How does a small helical protein hold on to a surface where oily and charged side chains lie side by side? That is the problem posed by this site on a Kiwa anti-phage protein KwaB-like domain-containing protein from Gammaproteobacteria. Covering its aromatic and aliphatic groups releases water, but covering a charge is costly unless a polar partner is supplied.

Target sequence: MQYDNEYYIFDIRALERFFGFHDAVKNIAVKGVENIKNTNIVMDCNVFNARLDDISFARKLVKSANNSPVLNVIPNSQIINFTQSHPALKGRFKYSKDGLQINLKTKNSQDLFLKLLNDDFLQSELTKKYYDSIAKDSVDINEDRVELAVT

Starting minibinder, 71 residues: SMRELHRQIMARFGEISRITSKEEKKRALREYITVLQGAYREARREGDISSMELAELFIESVQIFLMYLSQ

Co-folded model of the target and the binder:
């Protein structure tokens, strides 16, 4: 954020001028939609394609679908069970008749799904409380290993 | 400062956008990610949230461009 929303808008326009950023983001986002489609966890992935002209949504999709710690890492049944138990998600999704896919008819459910792929729904190990994170920094165990190996 | 970092980013991206060789452009983008990551870490040490957000936006944007140029 600003740095605020006005500066963010100026920066997106500058990226468009310099690199055709909108076309690049859209192209990569289409690949992210295919990544989601290939898992079969979503009933109709065309709902995402309809939104790729929204640069903010497309950027979130690129982040969530191409670098997800969830997609192709966590089995579909575990993801679906998680959406049915986490307090921030319970009751927020509809599912296929067989219960094996998620129905993302609404923009809100699509946005929520991208947050799920970004691992935004947490439980504290210390307090056991549940969170819908706004921002998080992960701890990179591999960076720590590299530093130890150098010393 | 955030304004100085923004000015540096705009100037550098202008230069990179004028590179005609695809491979030279990719190399310049990879090199600049390292600079931006350093700026992010310095802003984080100083508690400068605005500079962190600015650096993060452009790190993500460069990664997208590199993926796009690598297809």
């Amino acid at each position: 954020m600003q740095y605020d929303n006005e500066y963010y808008i100026f920066d997106i326009r500058a990226l468009e001028r310099f690199f055709g950023f909108h076309d690049a983001v859209k192209n990569i986002a289409v690949k992210g939609v295919e990544n989601i489609k290939n898992t079969n966890i979503v009933m109709d992935c065309n709902v995402f394609n309809a939104r790729l002209d929204d640069i903010s949504f497309a950027r979130k999709l690129v982040k969530s679908a191409n670098n997800s710690p969830v997609l192709n890492v966590i089995p579909n049944s575990q993801i679906i069970n998680f959406t049915q138990s986490h307090p921030a998600l319970k009751g927020r999704f509809k599912y296929s008749k067989d219960g094996l896919q998620i129905n993302l008819k609404t923009k809100n459910s699509q946005d929520l799904f991208l947050k799920l792929l970004n691992d935004d729904f947490l439980q504290s190990e210390l307090t056991k409380k549940y969170y819908d994170s706004i921002a998080k920094d992960s701890v990179d165990i591999n960076e720590d290993r590299v530093e130890l190996a150098v010393t | 400062s955030m304004r100085e970092l923004h000015r540096q980013i705009m100037a550098r991206f202008g230069e990179i956008s004028r590179i005609t060789s695809k491979e030279e452009k990719k190399r310049a983008l990879r090199e600049y990610i390292t600079v931006l990551q350093g700026a992010y870490r310095e802003a984080r040490r100083e508690g400068d949230i605005s500079s962190m957000e600015l650096a993060e936006l452009f790190i993500e944007s460069v990664q997208i461009f590199l993926m796009y140029l690598s297809q």

All structures and binding effects here, however plausible, are computed rather than measured. Each candidate makes replacements in the working design, the best binder so far, initially the sequence above.

If the binder carried F65T, would its predicted binding get stronger?

Prediction: No, it would weaken instead. F65, on the binder's third helix, rests against target L15, F19, F21 and A24. The candidate has no reliable modelled placement, but small, partly polar threonine probably covers this oily patch poorly. F65 stays.

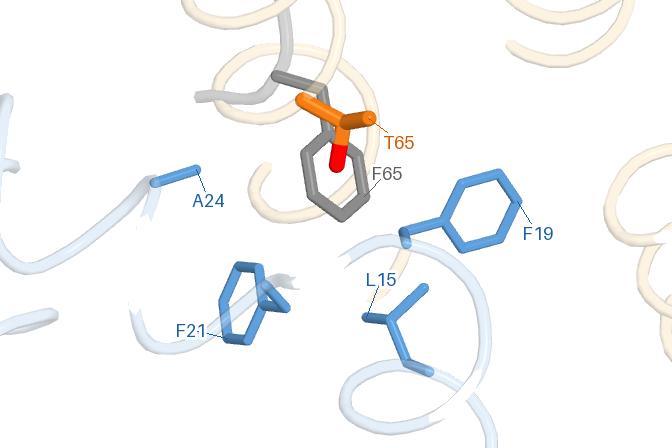
F65T, with the old side chain gray, the new one orange, and target L15, F19, F21 and A24 blue. Here and below, any dashes link polar atoms that lie close in one sampled model; the text counts only contacts that most of the models share.

Does F13L together with Y68V hurt or help predicted binding?

Prediction: Hurts. F13, on the binder's first helix, meets target L15, F18 and F19, while Y68, on its third, meets target A24, N27 and I28. The new contacts are uncertain and the two effects cannot be separated. Neither replacement is kept.

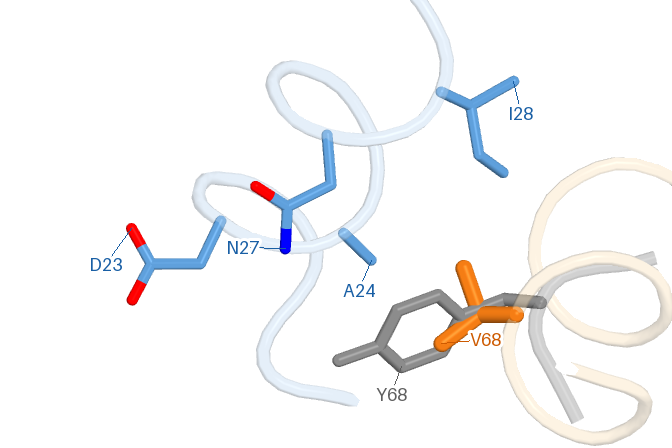
Y68V beside target D23, A24, N27 and I28.

If I introduce M10R and I64L, does predicted binding go down?

Prediction: Yes, it drops. Binder M10 only grazes target D11, A14 and F18, whereas binder I64 nestles among target F21, A24, V25 and V62. Added charge or altered branching could be responsible, but no dependable structure settles it. Both are set aside.

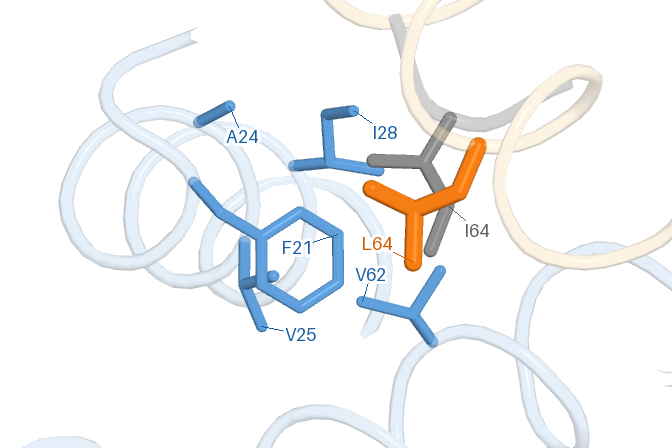
I64L among target F21, A24, V25, I28 and V62.

If the binder carried S50G and V62L, would its predicted binding get stronger?

Prediction: Yes, much stronger. On the binder's third helix, G50 gives up serine's hydrogen bond to the backbone of target Q2, and L62 brushes target L15 and F19, where valine made no lasting contact. Binder M2 gains packing against target M1 and Q2, and binder R3 against M1, while binder S17 and Q71 lose packing against target F19 and K31, respectively. The binder may settle differently, though neither replacement can take sole credit. This becomes the working design.

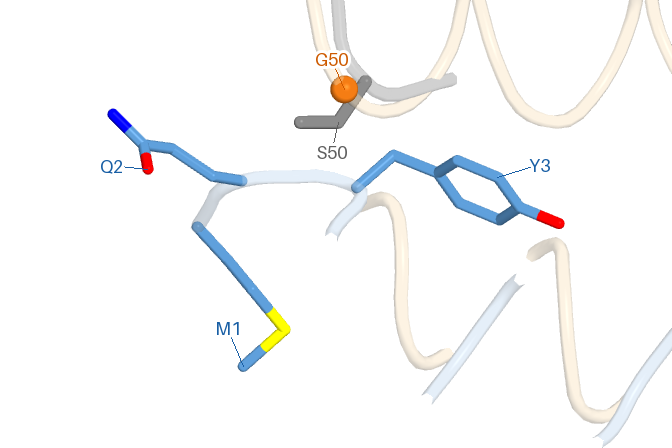
S50G near target M1, Q2 and Y3.

Does F58K hurt or help predicted binding?

Prediction: Hurts greatly. F58, midway along the binder's third helix, lies against target D11 and L15. Lysine might in principle pair with the aspartate, but no trustworthy arrangement emerges. Losing the ring's cover over the leucine is a likely cost, and F58 stays.

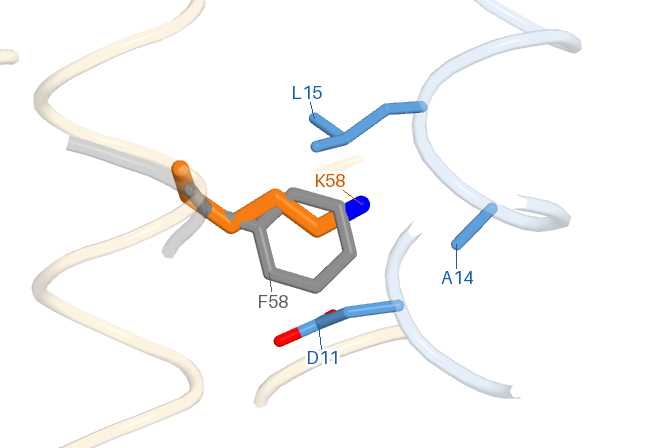
F58K beside target D11, A14 and L15.

If I introduce E60K, does predicted binding go down?

Prediction: Yes, sharply. E60, on the binder's third helix, forms salt bridges with target R59 and K63. Lysine removes them and puts a positive charge near K63, presumably turning attraction into repulsion. Binder Q71 also loses its hydrogen bond to target K31. E60 is retained.

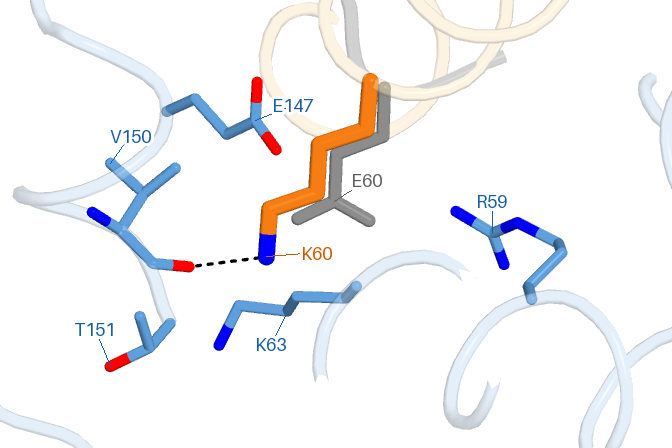
E60K with target R59 and K63.

If the binder carried R3G and Y68I, would its predicted binding get stronger?

Prediction: No, it would be far weaker. Binder R3 leans on target M1, and binder Y68 covers target A24, N27 and I28. Glycine may loosen the first helix, and isoleucine lacks tyrosine's broad face, but the new geometry is unresolved. Neither is adopted.

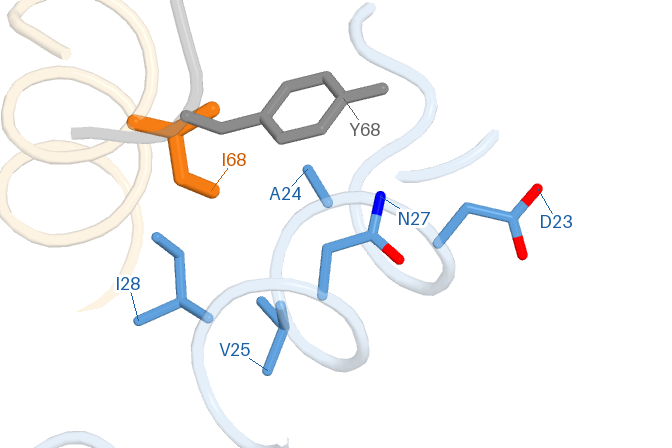
Y68I near target D23, A24, V25, N27 and I28.

Does M67L together with Y68V hurt or help predicted binding?

Prediction: Hurts badly. These neighbours at the end of the binder's third helix both touch target I28. Shorter side chains may leave it exposed, although the candidate cannot be placed with confidence. The working design is unchanged.

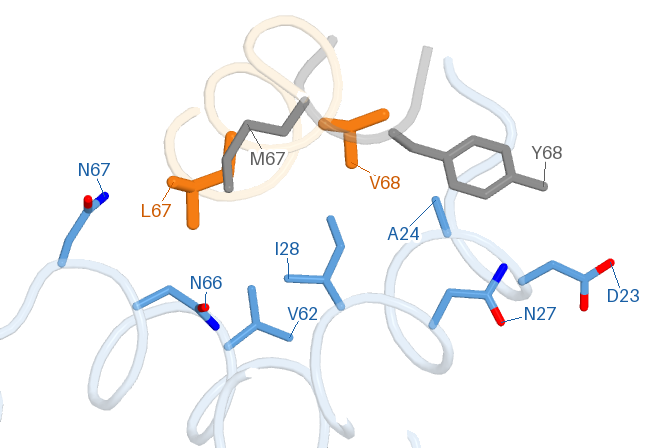
M67L and Y68V with target A24, N27, I28, V62 and N66.

If I introduce F13Y, does predicted binding go down?

Prediction: Yes, steeply. Binder F13 sits against target L15, F18 and F19. Tyrosine's contacts are unknown, but its hydroxyl plausibly crowds this nonpolar cluster or is buried without a partner. The replacement is dropped.

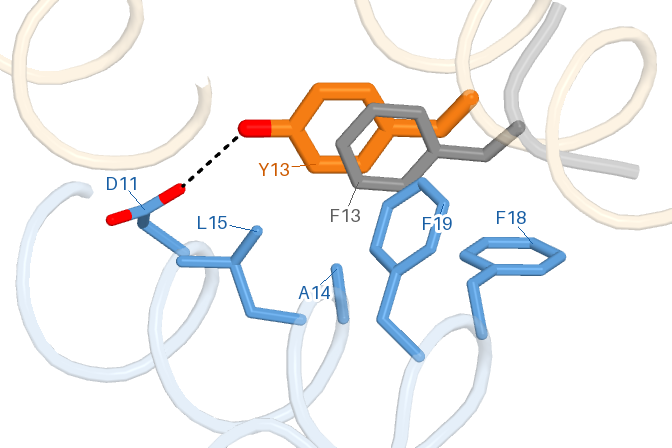
F13Y among target D11, A14, L15, F18 and F19.

If the binder carried L54I, would its predicted binding get stronger?

Prediction: No, it would weaken. Either side chain at this third-helix position touches target Y3, and the candidate even adds packing elsewhere, against target D11 and D137. The contacts do not explain the loss, though isoleucine's lower helix preference may contribute. L54 stays.

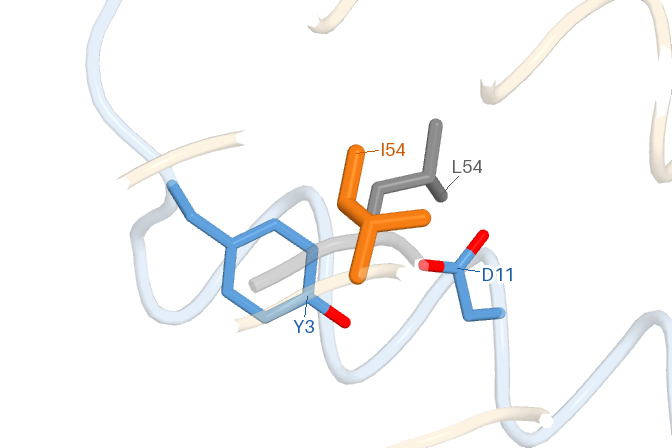
L54I beside target Y3 and D11.

Does E53F together with L62F hurt or help predicted binding?

Prediction: Hurts severely. On the binder's third helix, F53 meets target Y3 just as glutamate did, while F62 skims target L15 and loses leucine's light touch on F19. Elsewhere, binder M10 leaves target A14, but contacts form with target F21, K63 and D137. This mixed picture offers no clear cause, and both replacements are discarded.

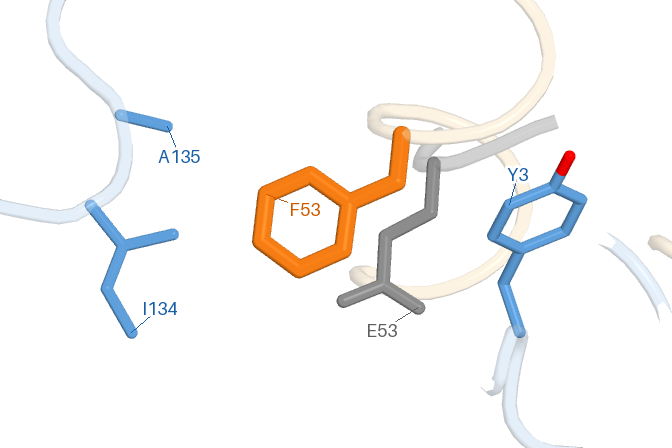
E53F with target Y3, I134 and A135.

If I introduce I64S, does predicted binding go down?

Prediction: Yes, by a wide margin. In the working design, binder I64 fits among target F21, V25, I28 and V62. No convincing complex is found with serine, which is probably too small and polar for that hollow. I64 remains.

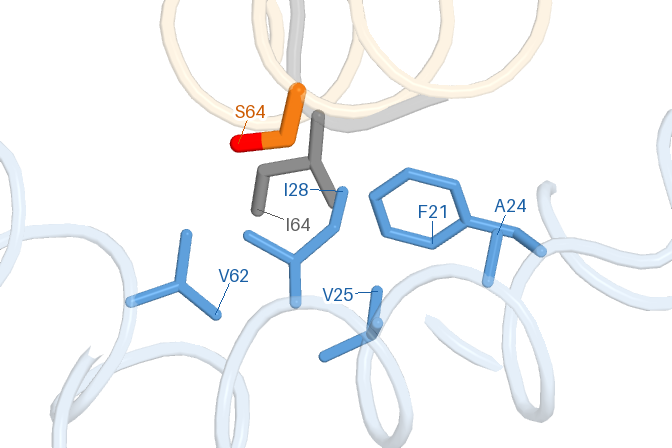
I64S among target F21, A24, V25, I28 and V62.

If the binder carried L57F and Y68N, would its predicted binding get stronger?

Prediction: No, it would weaken instead. On the binder's third helix, L57 touches target Y3 and Y8. Phenylalanine additionally reaches target D11, I12, L15 and R59, with a backbone hydrogen bond to R59. Binder N68 still meets target A24 and I28 and hydrogen-bonds to N27, but binder I64 loses target I28, and binder Q71 loses its bond to N27. Losses at this end may outweigh gains elsewhere. The pair is not kept.

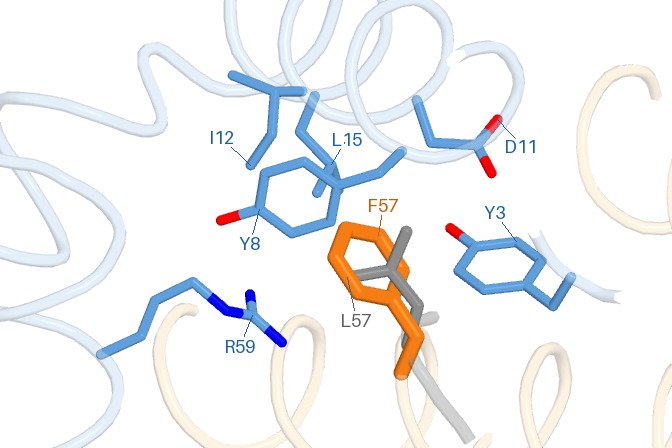
L57F with target Y3, Y8, D11, I12, L15 and R59.

Does F13A hurt or help predicted binding?

Prediction: Helps. Alanine gives up target L15 but still touches F18 and F19, and binder S17 and L62 now pack against target F19 too. Less bulk may let these neighbours close in, consistent with the poor showing of the larger tyrosine. F13A joins the working design.

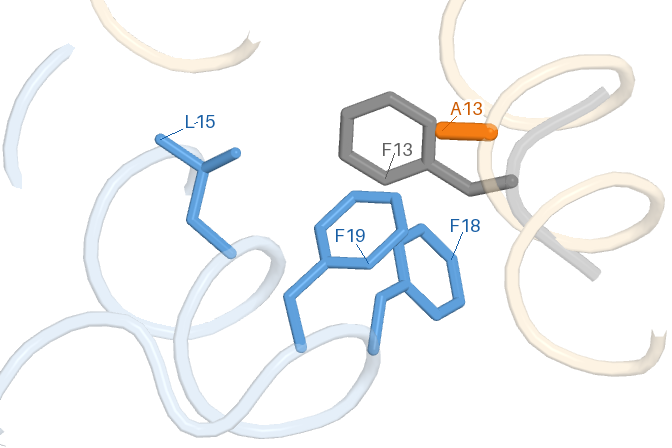
F13A beside target L15, F18 and F19.

If I introduce S61Y and Y68I, does predicted binding go down?

Prediction: Yes, it falls a long way. Binder S61 lies against target L15 and F21, where tyrosine may not fit, and Y68I removes the ring covering target A24, N27 and I28. With the bound arrangement uncertain, either could be responsible. Neither carries forward.

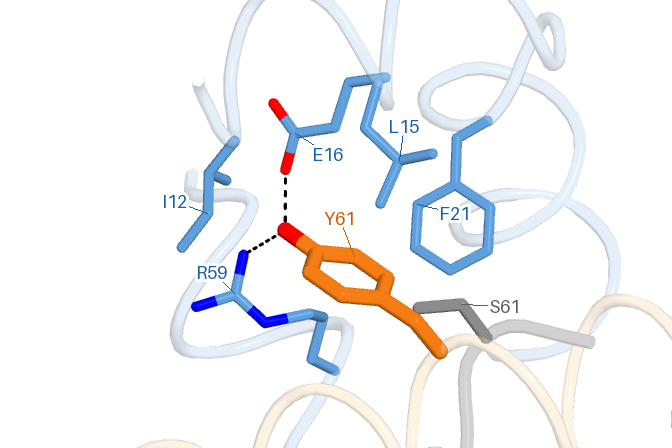
S61Y near target I12, L15, E16, F21 and R59.

If the binder carried L57F as its only new replacement, would its predicted binding get stronger?

Prediction: Yes, it would. The ring keeps leucine's contacts with target Y3 and Y8 and adds D11, I12, L15 and R59, probably filling the space more fully. Binder S61 also gains a hydrogen bond to target R59. This points to Y68N as the liability in the earlier pair, although F13A is now present too. L57F enters the working design.

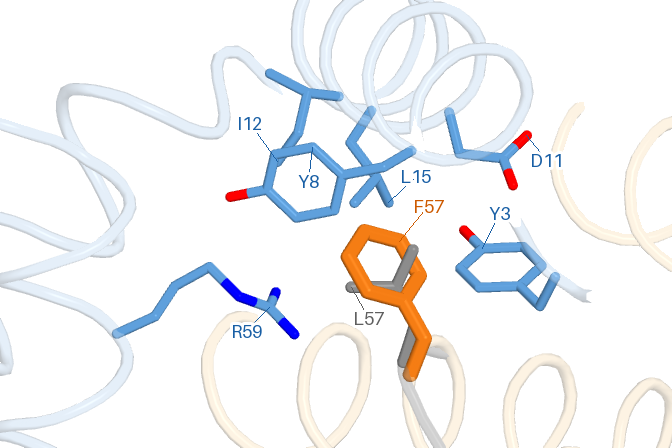
L57F among target Y3, Y8, D11, I12, L15 and R59.

Does R45K hurt or help predicted binding?

Prediction: Neither, it stays about the same. At this position on the binder's second helix, both side chains are positive and neither makes lasting contact with the target. R45 stays.

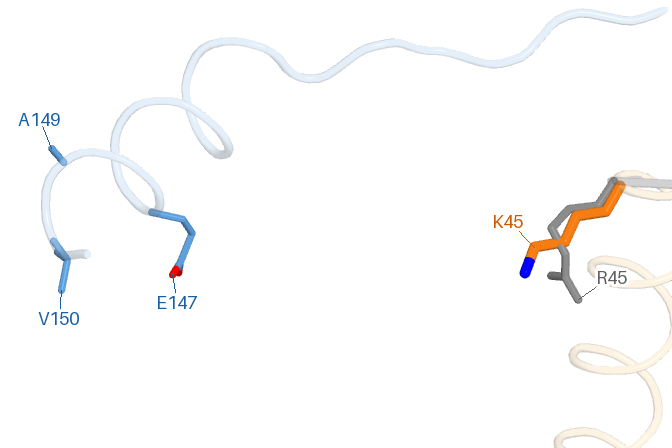
R45K with target E147, A149 and V150.

The best design overall carries F13A, S50G, L57F and V62L, and is predicted to bind far better than the starting one.

Final sequence: SMRELHRQIMARAGEISRITSKEEKKRALREYITVLQGAYREARREGDIGSMELAEFFIESLQIFLMYLSQ

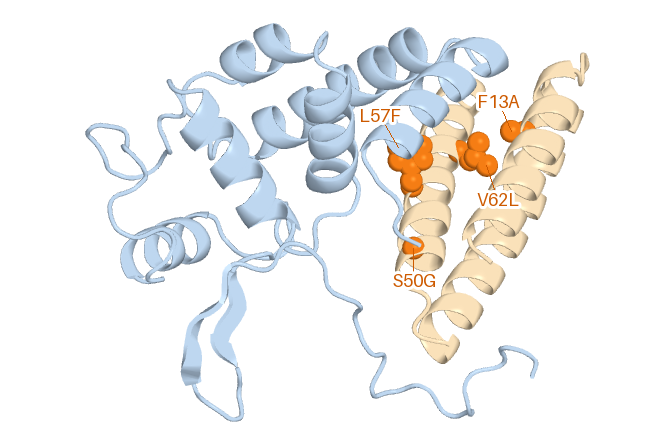
The final complex, with the target pale blue, the binder pale orange, and side chains that differ from the start as orange spheres.

The predictions favor a binder whose third helix carries most of the interface: aromatic F57, F58 and F65 around target L15 and F19, leucine at 54 beside target Y3, and isoleucine at 64 in the hollow by target F21 and V25. They favor a negative charge at binder position 60, facing target R59 and K63, and a small side chain at binder position 13, against target F18 and F19. Binder G50 and L62 are supported as a pair. Binder S61 and Y68 seem worth keeping, though neither is varied alone. The predictions discourage small polar or charged substitutes for the hydrophobic anchors, a positive charge at binder position 60, and extra bulk at binder position 13.